Designing an antibody Fv against an Acinetobacter DUF5666 domain-containing protein

Target sequence, possibly one domain of the protein: MKFLNLLAVISMLSMSSAYAATLNVKMKKNTQWGEESAQLVTDKGLISIYALELTKKQANDLNTLKKGNCVQIKAKDQTLEKSEGVISIMEFESAKTVKCK

Starting Fv: VH: QVQLQQSGPRLVRPSQTLSLTCAISGDSVSSIRTALSWIRQSPSRGLEWLGRTIYSRRRRNDYAVSVKSRITVNPDTSRNQFTLQLNSVTPEDTALYYCARRKINDGATEIWGQGTLVTVSS VL: QSALTQPASVSGSPGQSITISCTGTSSDVGRHNFGSWYQQHPDKAPKVLLYEVSKRPSGVSSRFSGSKSGNTASLTISGLQAEDQADYHCSSRANSRTYVFGGGTKLTVL

A model of the two together, with the target as the first chain:
Amino acid sequence: MKFLNLLAVISMLSMSSAYAATLNVKMKKNTQWGEESAQLVTDKGLISIYALELTKKQANDLNTLKKGNCVQIKAKDQTLEKSEGVISIMEFESAKTVKCK
Amino acid sequence: QVQLQQSGPRLVRPSQTLSLTCAISGDSVSSIRTALSWIRQSPSRGLEWLGRTIYSRRRRNDYAVSVKSRITVNPDTSRNQFTLQLNSVTPEDTALYYCARRKINDGATEIWGQGTLVTVSS
Amino acid sequence: QSALTQPASVSGSPGQSITISCTGTSSDVGRHNFGSWYQQHPDKAPKVLLYEVSKRPSGVSSRFSGSKSGNTASLTISGLQAEDQADYHCSSRANSRTYVFGGGTKLTVL
């Protein structure tokens, strides 16, 4: 009882920090930058990425994305829900250009 | 329609804590991508951004350097409100205080409260 | 002293166009799409006119337009009207996490 419950709690806490959501999109415009977000206009709608905690590498990787690029976006957000036509990412991890399917 | 209603004392003595409340209607204080901010205005300083809180997986706070050691902005989800606490006030903290709310990627959603004039004196 | 520099006052006659400047640095106004403009009538809270340099909320007249060159943002009001008489404030992100305002500009409609 006690050991199993402890393991379950530890496992859930570890897994919450390891979650990663993945989006595969095609860029319709080069990356745009607001005061608080990087804005990706894509085939799956507008993706808004909270920018105020991006590392230099993360910001650079986003800034290199161009219209027509196929991009894999990874985030630690538990869910990526579309609200008012926008998919919001608060815990951005990485973006890379990939081969278009 | 989102609306903000401010409340709090209008007179605070030096060295005390200034506490102001901003009630939100038409949206949740814990809505994702929502920034909840405090700004003040005085004749000598104009508008001064003081700080904000943003909710995502966790709560994030950002404060102006000038007040960082004295300020706290806290949500109260049970009352759908957020508060400003400014410790150790002086007469230089006399100002018209505003709360504001906006969605991170949508400045068109920015709404300000009506303002609360706070005087710091004995 | 405001972090962003605006003229203290500007005046114009009805029907004219006027421009209000807001000068910062390459670390704030000069970055990306930083810059917002607010209109404030006497005894009222500021209202957003423009955000991200030139984006206009619905309900804001197309007579209000924004642009930016280098470290200077500009608000242009065309077809000036009596109700445009107000204070105008610019703002920008100042570093990774904070924001600053300009000193404000009083617009008088003659």

Binder residues are marked HC (heavy chain) or LC (light chain) and numbered sequentially along each chain, not by an antibody scheme. Unmarked residues are the target's. All structures and binding outcomes here are computed predictions, not assay measurements.

The site combines strands bearing Ser48, Tyr50 and Ser88 with loops bearing Trp33, Met90 and several glutamates. Initially, HC Arg33 lies against Ser88 and Met90, binder arginines pair with Glu36, Glu53 and Glu91, and the first LC loop covers Trp33 to Glu35. Each step edits the best design so far, called the reference, and is compared with it.

1. Problem: What does HC Arg102→Leu + LC Ser96→Trp do to binding? Solution: Predicted affinity is far lower, so the start remains the reference. HC Arg102 forms a salt bridge with Glu36, and LC Ser96 grazes Leu52. The variant cannot be placed reliably, leaving its contacts unknown. Lost charge or crowding by tryptophan could be responsible.

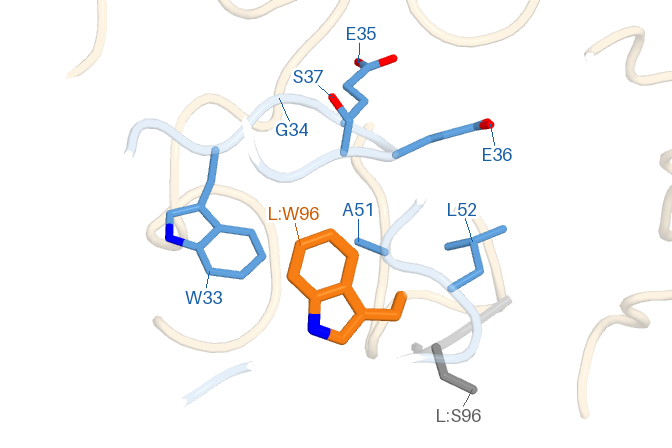
LC Ser96→Trp near Glu35, Glu36 and Leu52, with the old side chain gray, the new one orange and target residues blue. Throughout, dashed lines are the polar contacts of just the one model drawn; the description keeps to bonds found in a majority of the models.

2. Problem: How does HC Asn105→Tyr + LC Phe34→Tyr fare? Solution: It is expected to be a stronger binder and becomes the reference. HC 105 keeps Ser48 and trades Ser37 for Val86, while LC 34 still meets Gly34 and Glu35. An aromatic ring reaching a nonpolar valine plausibly helps, though neither edit is tested alone. The gain comes despite losses elsewhere, including the HC Arg102 bridge to Glu36.

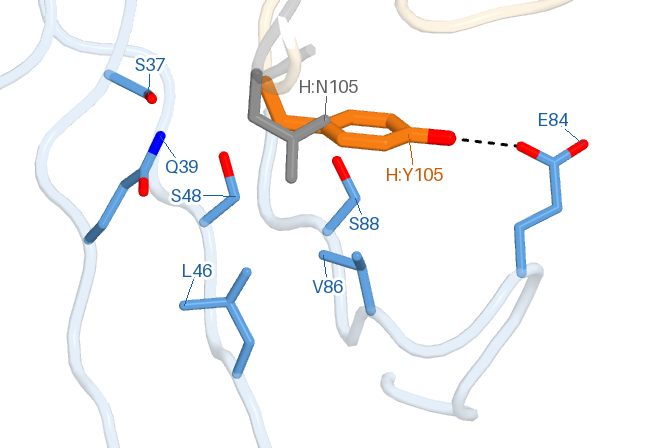
HC Asn105→Tyr beside Ser37, Ser48 and Val86.

3. Problem: What follows from LC Asn33→Thr + LC Arg97→Val? Solution: The pair is predicted to destabilize the complex severely and is dropped. In the reference, LC Asn33 rests on Trp33, their backbones hydrogen-bonded, and LC Arg97 engages Leu52 and pairs with Glu53. No dependable pose emerges for the variant. Valine cannot form that salt bridge, and branched threonine may disturb the backbone pairing.

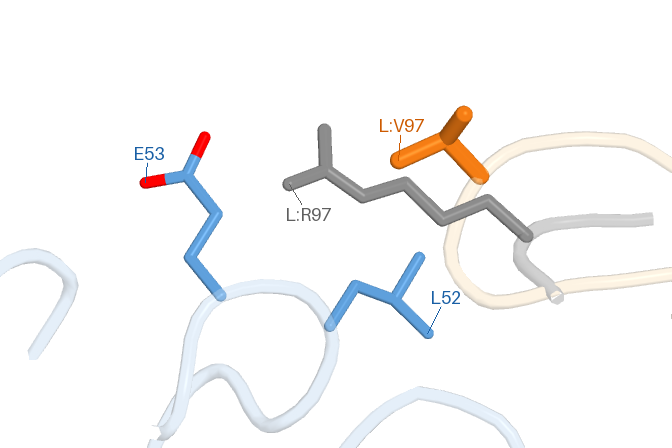
LC Arg97→Val next to Leu52 and Glu53.

4. Problem: Does LC Ser92→His + LC Tyr99→Asn help or hurt? Solution: It is predicted to diminish binding greatly, and the reference stands. LC Tyr99 hydrogen-bonds to Glu36, while LC Ser92 only brushes Glu35. The variant's placement is uncertain, but asparagine may be too short to replace tyrosine, or histidine too large for serine's space.

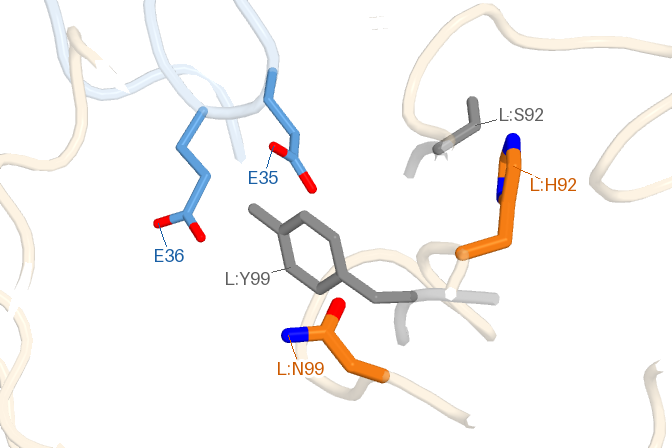
LC Ser92→His + LC Tyr99→Asn with Glu35 and Glu36.

5. Problem: What is the effect of HC Arg33→Met? Solution: Predicted affinity is far higher, making this the new reference. Arginine touches Ser88 and Met90; methionine keeps both and adds Ser48, Ile49 and Tyr50. A flexible, nonpolar side chain probably suits this uncharged patch better than a charged one. The pose also shifts: HC Ile32 meets Ser88, HC Ser56 meets Met90 and LC Glu52 meets Glu35, while LC Gly35 loses its backbone hydrogen bond to Glu35.

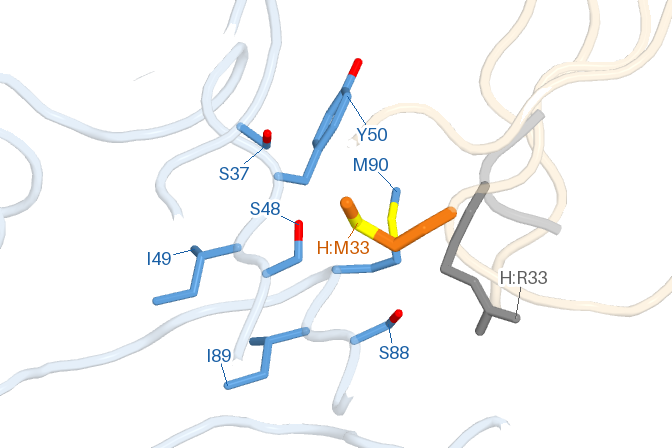
HC Arg33→Met among Ser48, Ile49, Tyr50, Ser88 and Met90.

6. Problem: How does HC Ile32→Ser + HC Tyr105→Leu compare? Solution: A weaker binder is expected, and neither edit is kept. HC 32 gives up Thr79, Ser88 and Met90 without finding a lasting partner. HC Leu105 retains Ser48 but loses Val86 and the hydrogen bonds that tyrosine now makes to Gln39, Glu81 and Glu84. Either loss could explain the decline.

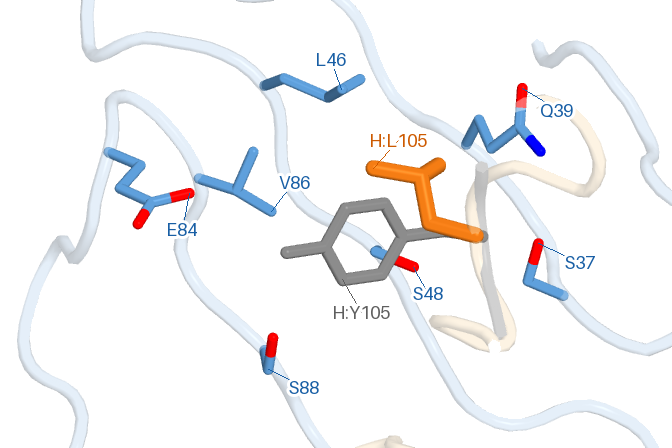
HC Tyr105→Leu near Gln39, Ser48, Glu84 and Val86.

7. Problem: What about HC Ile32→Ser + HC Ile54→Phe? Solution: Predicted affinity is lower, leaving the reference unchanged. HC Ser32 exchanges isoleucine's packing for hydrogen bonds to Glu81, and HC 54 touches Tyr50 before and after. However, HC Arg60 loses Met90, and LC Arg97 loses its Tyr50 hydrogen bond and Leu52 packing. The larger ring may displace neighbours, but its effect is not isolated.

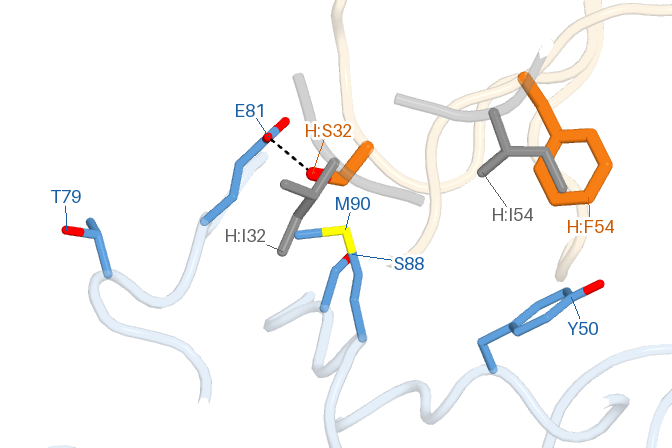
HC Ile32→Ser + HC Ile54→Phe with Tyr50, Glu81 and Met90.

8. Problem: How does binding respond to HC Arg60→Gln + LC Arg93→Ser? Solution: The variant is expected to be a much weaker binder and is discarded. HC Arg60 lies across Tyr50, Glu53 and Met90 and forms a salt bridge with Glu53; glutamine offers only hydrogen bonds to Tyr50 and Glu53. LC 93 swaps Glu36 packing for a hydrogen bond to Glu35. LC Arg97 also loses its Glu53 bridge. Removing positive charge beside acidic loops seems costly, even though HC Arg57 gains Glu91.

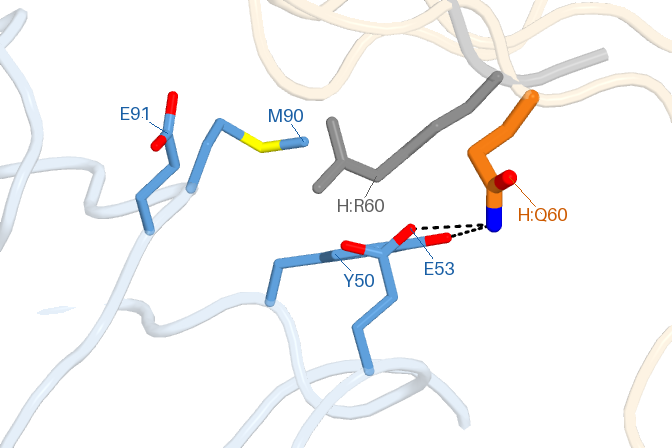
HC Arg60→Gln facing Tyr50, Glu53, Met90 and Glu91.

9. Problem: What does HC Ile32→Arg + HC Lys103→Val yield? Solution: Predicted affinity is about the same, so the reference stays. HC Arg32 keeps only Ser88, and HC Val103 loses lysine's salt bridge to Glu81. The contacts do not explain why these losses are tolerated, although the pair does preserve net charge.

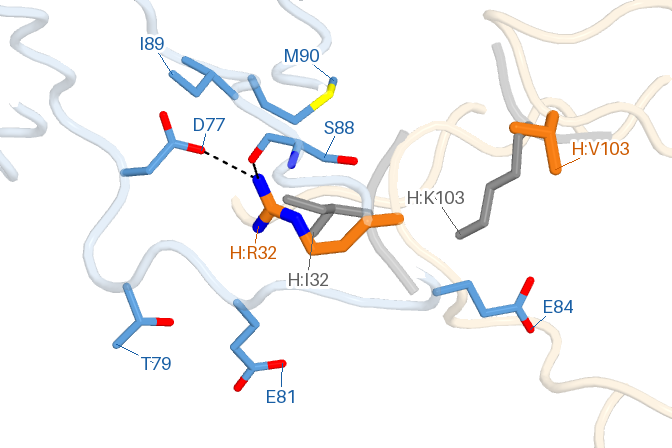
HC Ile32→Arg + HC Lys103→Val near Thr79, Glu81, Ser88 and Met90.

10. Problem: What happens with HC Arg60→Ala + LC Tyr99→Arg? Solution: These edits are predicted to destabilize the complex and are left behind. Alanine loses the hold on Tyr50, Glu53 and Met90, and HC Ser56 also leaves Met90. LC 99 replaces its Glu36 hydrogen bond with a Glu35 salt bridge, apparently too little to compensate.

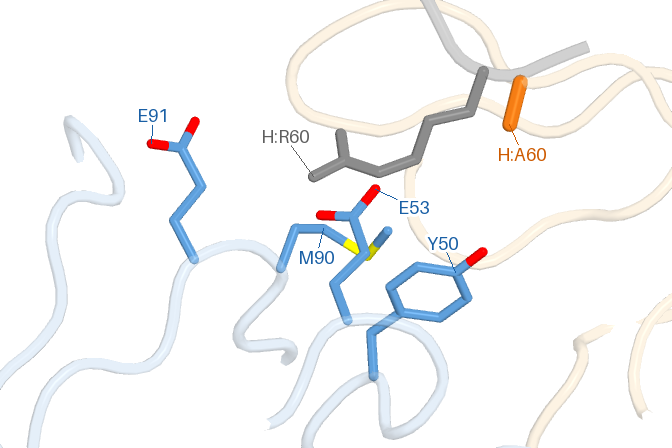
HC Arg60→Ala beside Tyr50, Glu53 and Met90.

11. Problem: What does HC Lys103→Ser do? Solution: It is predicted to diminish binding sharply, so lysine stays. The Glu81 salt bridge disappears, and serine finds no stable partner. This single edit suggests that positive charge matters here. Valine loses the same bridge in step 9 at no clear cost, so the accompanying HC Arg32 may compensate there, or valine may support the loop better than serine.

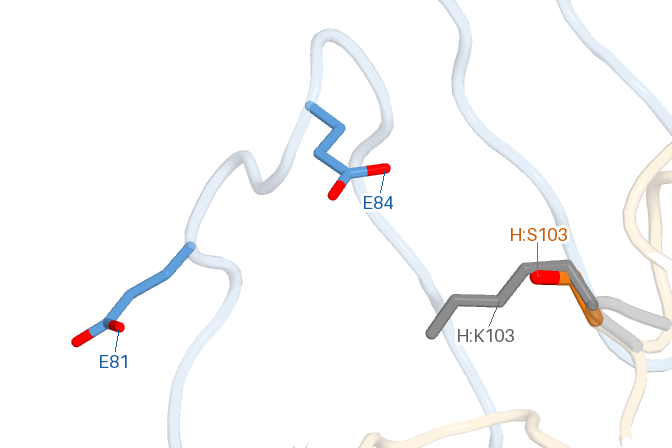
HC Lys103→Ser with Glu81 and Glu84.

12. Problem: How does HC Ser56→Ile + HC Lys103→Arg fare? Solution: Little change in binding is predicted, and the pair is not adopted. HC Ile56 adds Tyr50 to its Met90 contact, while HC Arg103 bridges to Glu84 instead of Glu81. HC Arg57 gains Glu91, but HC Ile54 and HC Arg60 leave Tyr50, and HC Arg58 loses Glu53. Gains and losses appear to cancel.

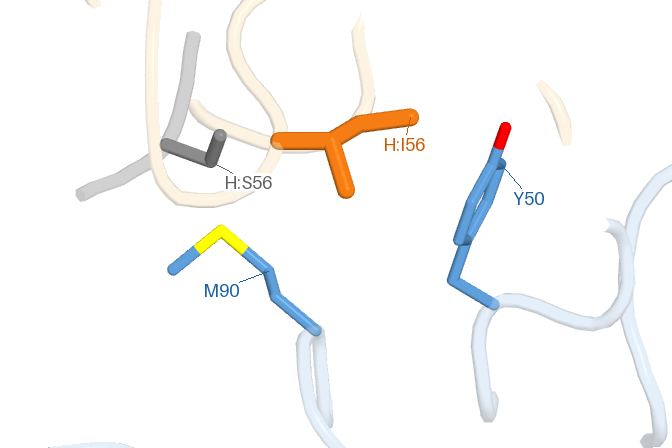
HC Ser56→Ile next to Tyr50 and Met90.

13. Problem: What results from HC Arg58→Pro + HC Arg101→Leu? Solution: Far lower affinity is predicted, and the reference holds. Proline removes the HC Arg58 bridge to Glu53, while HC 101 has no persistent target contact either way. A restored bridge from HC Arg102 to Glu36 does not rescue the design. Reduced positive charge or altered loop shape may be the cause, which contacts alone cannot settle.

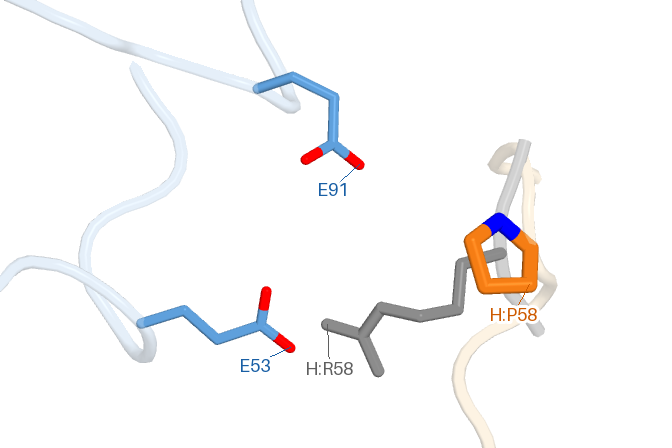
HC Arg58→Pro near Glu53 and Glu91.

14. Problem: Where does HC Arg57→Lys + HC Ile104→Leu leave binding? Solution: The variant is expected to bind about as well as the reference, which is retained. HC Lys57 still touches Asp77, though without arginine's salt bridge, and HC Leu104 sits against Glu36 and Tyr50 as isoleucine does. Conserving charge at one position and nonpolar bulk at the other probably explains the tolerance.

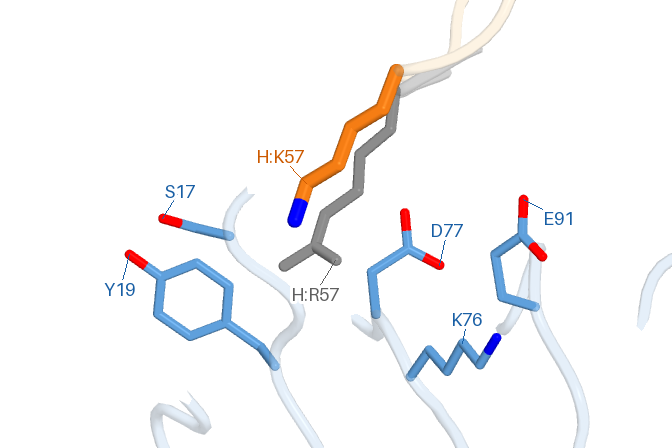
HC Arg57→Lys beside Lys76, Asp77 and Glu91.

15. Problem: What about HC Arg57→Val + HC Ile104→Arg? Solution: This pair is predicted to destabilize the complex greatly and is rejected. Without a trustworthy pose, only the old contacts offer clues. Valine cannot pair with Asp77, and arginine brings a long, charged chain to the place where isoleucine fits against Tyr50 and Glu36. A nearby glutamate may not be enough to make arginine suitable.

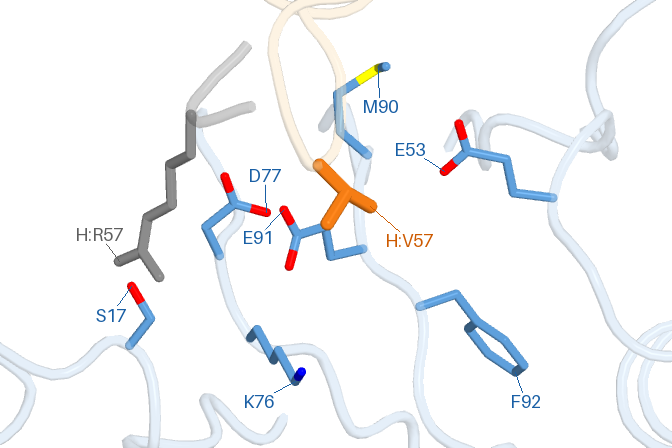
HC Arg57→Val, overlaid on the reference pose, near Lys76, Asp77 and Glu91.

16. Problem: What is the effect of HC Ile32→Ser + HC Ser56→Arg? Solution: It is predicted to boost binding, and both edits enter the reference. HC 32 leaves Thr79, Ser88 and Met90 to rest against Glu81 and hydrogen-bond to it through the backbone. HC Arg56 keeps Met90 and adds a salt bridge to Glu81, although LC Arg97 loses its bonds to Tyr50 and Glu53. Since HC Ser32 also appears in the setbacks of steps 6 and 7, the benefit plausibly depends on the arginine or on the combination.

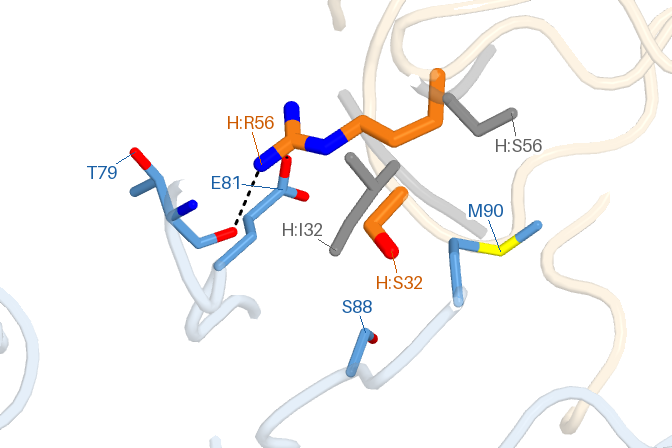
HC Ile32→Ser + HC Ser56→Arg with Thr79, Glu81, Ser88 and Met90.

The best design is that of step 16, with far higher predicted affinity than the start. It carries HC Ile32→Ser + HC Arg33→Met + HC Ser56→Arg + HC Asn105→Tyr + LC Phe34→Tyr.

Final Fv: VH: QVQLQQSGPRLVRPSQTLSLTCAISGDSVSSSMTALSWIRQSPSRGLEWLGRTIYRRRRRNDYAVSVKSRITVNPDTSRNQFTLQLNSVTPEDTALYYCARRKIYDGATEIWGQGTLVTVSS VL: QSALTQPASVSGSPGQSITISCTGTSSDVGRHNYGSWYQQHPDKAPKVLLYEVSKRPSGVSSRFSGSKSGNTASLTISGLQAEDQADYHCSSRANSRTYVFGGGTKLTVL

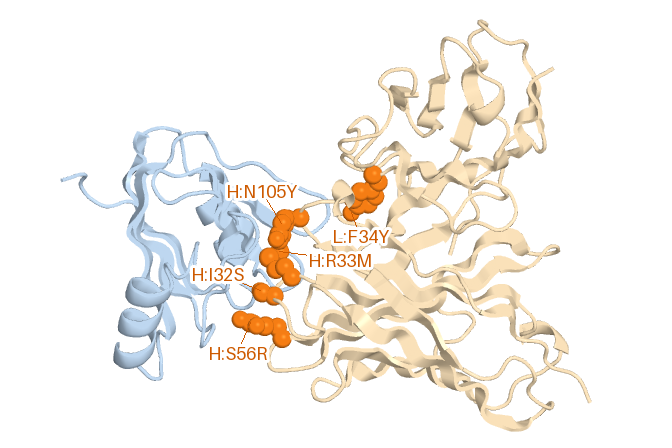
The whole final complex, with the target pale blue, the binder pale orange and side chains that differ from the start as orange spheres.

For this target, the predictions favor a nonpolar centre surrounded by positive charge. Methionine at HC 33, against Ser48, Ile49, Tyr50, Ser88 and Met90, is the only gain traced to a single edit. Aliphatic side chains at HC 54 and HC 104 cover Tyr50, and tyrosine at HC 105 reaches Val86.

Around that centre, the predictions favor long, basic side chains. HC Lys103 and HC Arg56, the latter introduced with HC Ser32, face Glu81. HC Arg57, HC Arg58 and HC Arg60 serve the Glu53 and Glu91 patch, while HC Arg52 and LC Arg93 meet Glu36, joined by a hydrogen bond from LC Tyr99. Exchanging lysine and arginine appears tolerable at HC 57 and HC 103.

They disfavor serine at HC 103 most clearly. Paired edits also argue against replacing the surrounding arginines with neutral residues, shortening the tyrosines at HC 105 and LC 99, enlarging HC 54 or charging HC 104, though each of these shares its result with a second edit.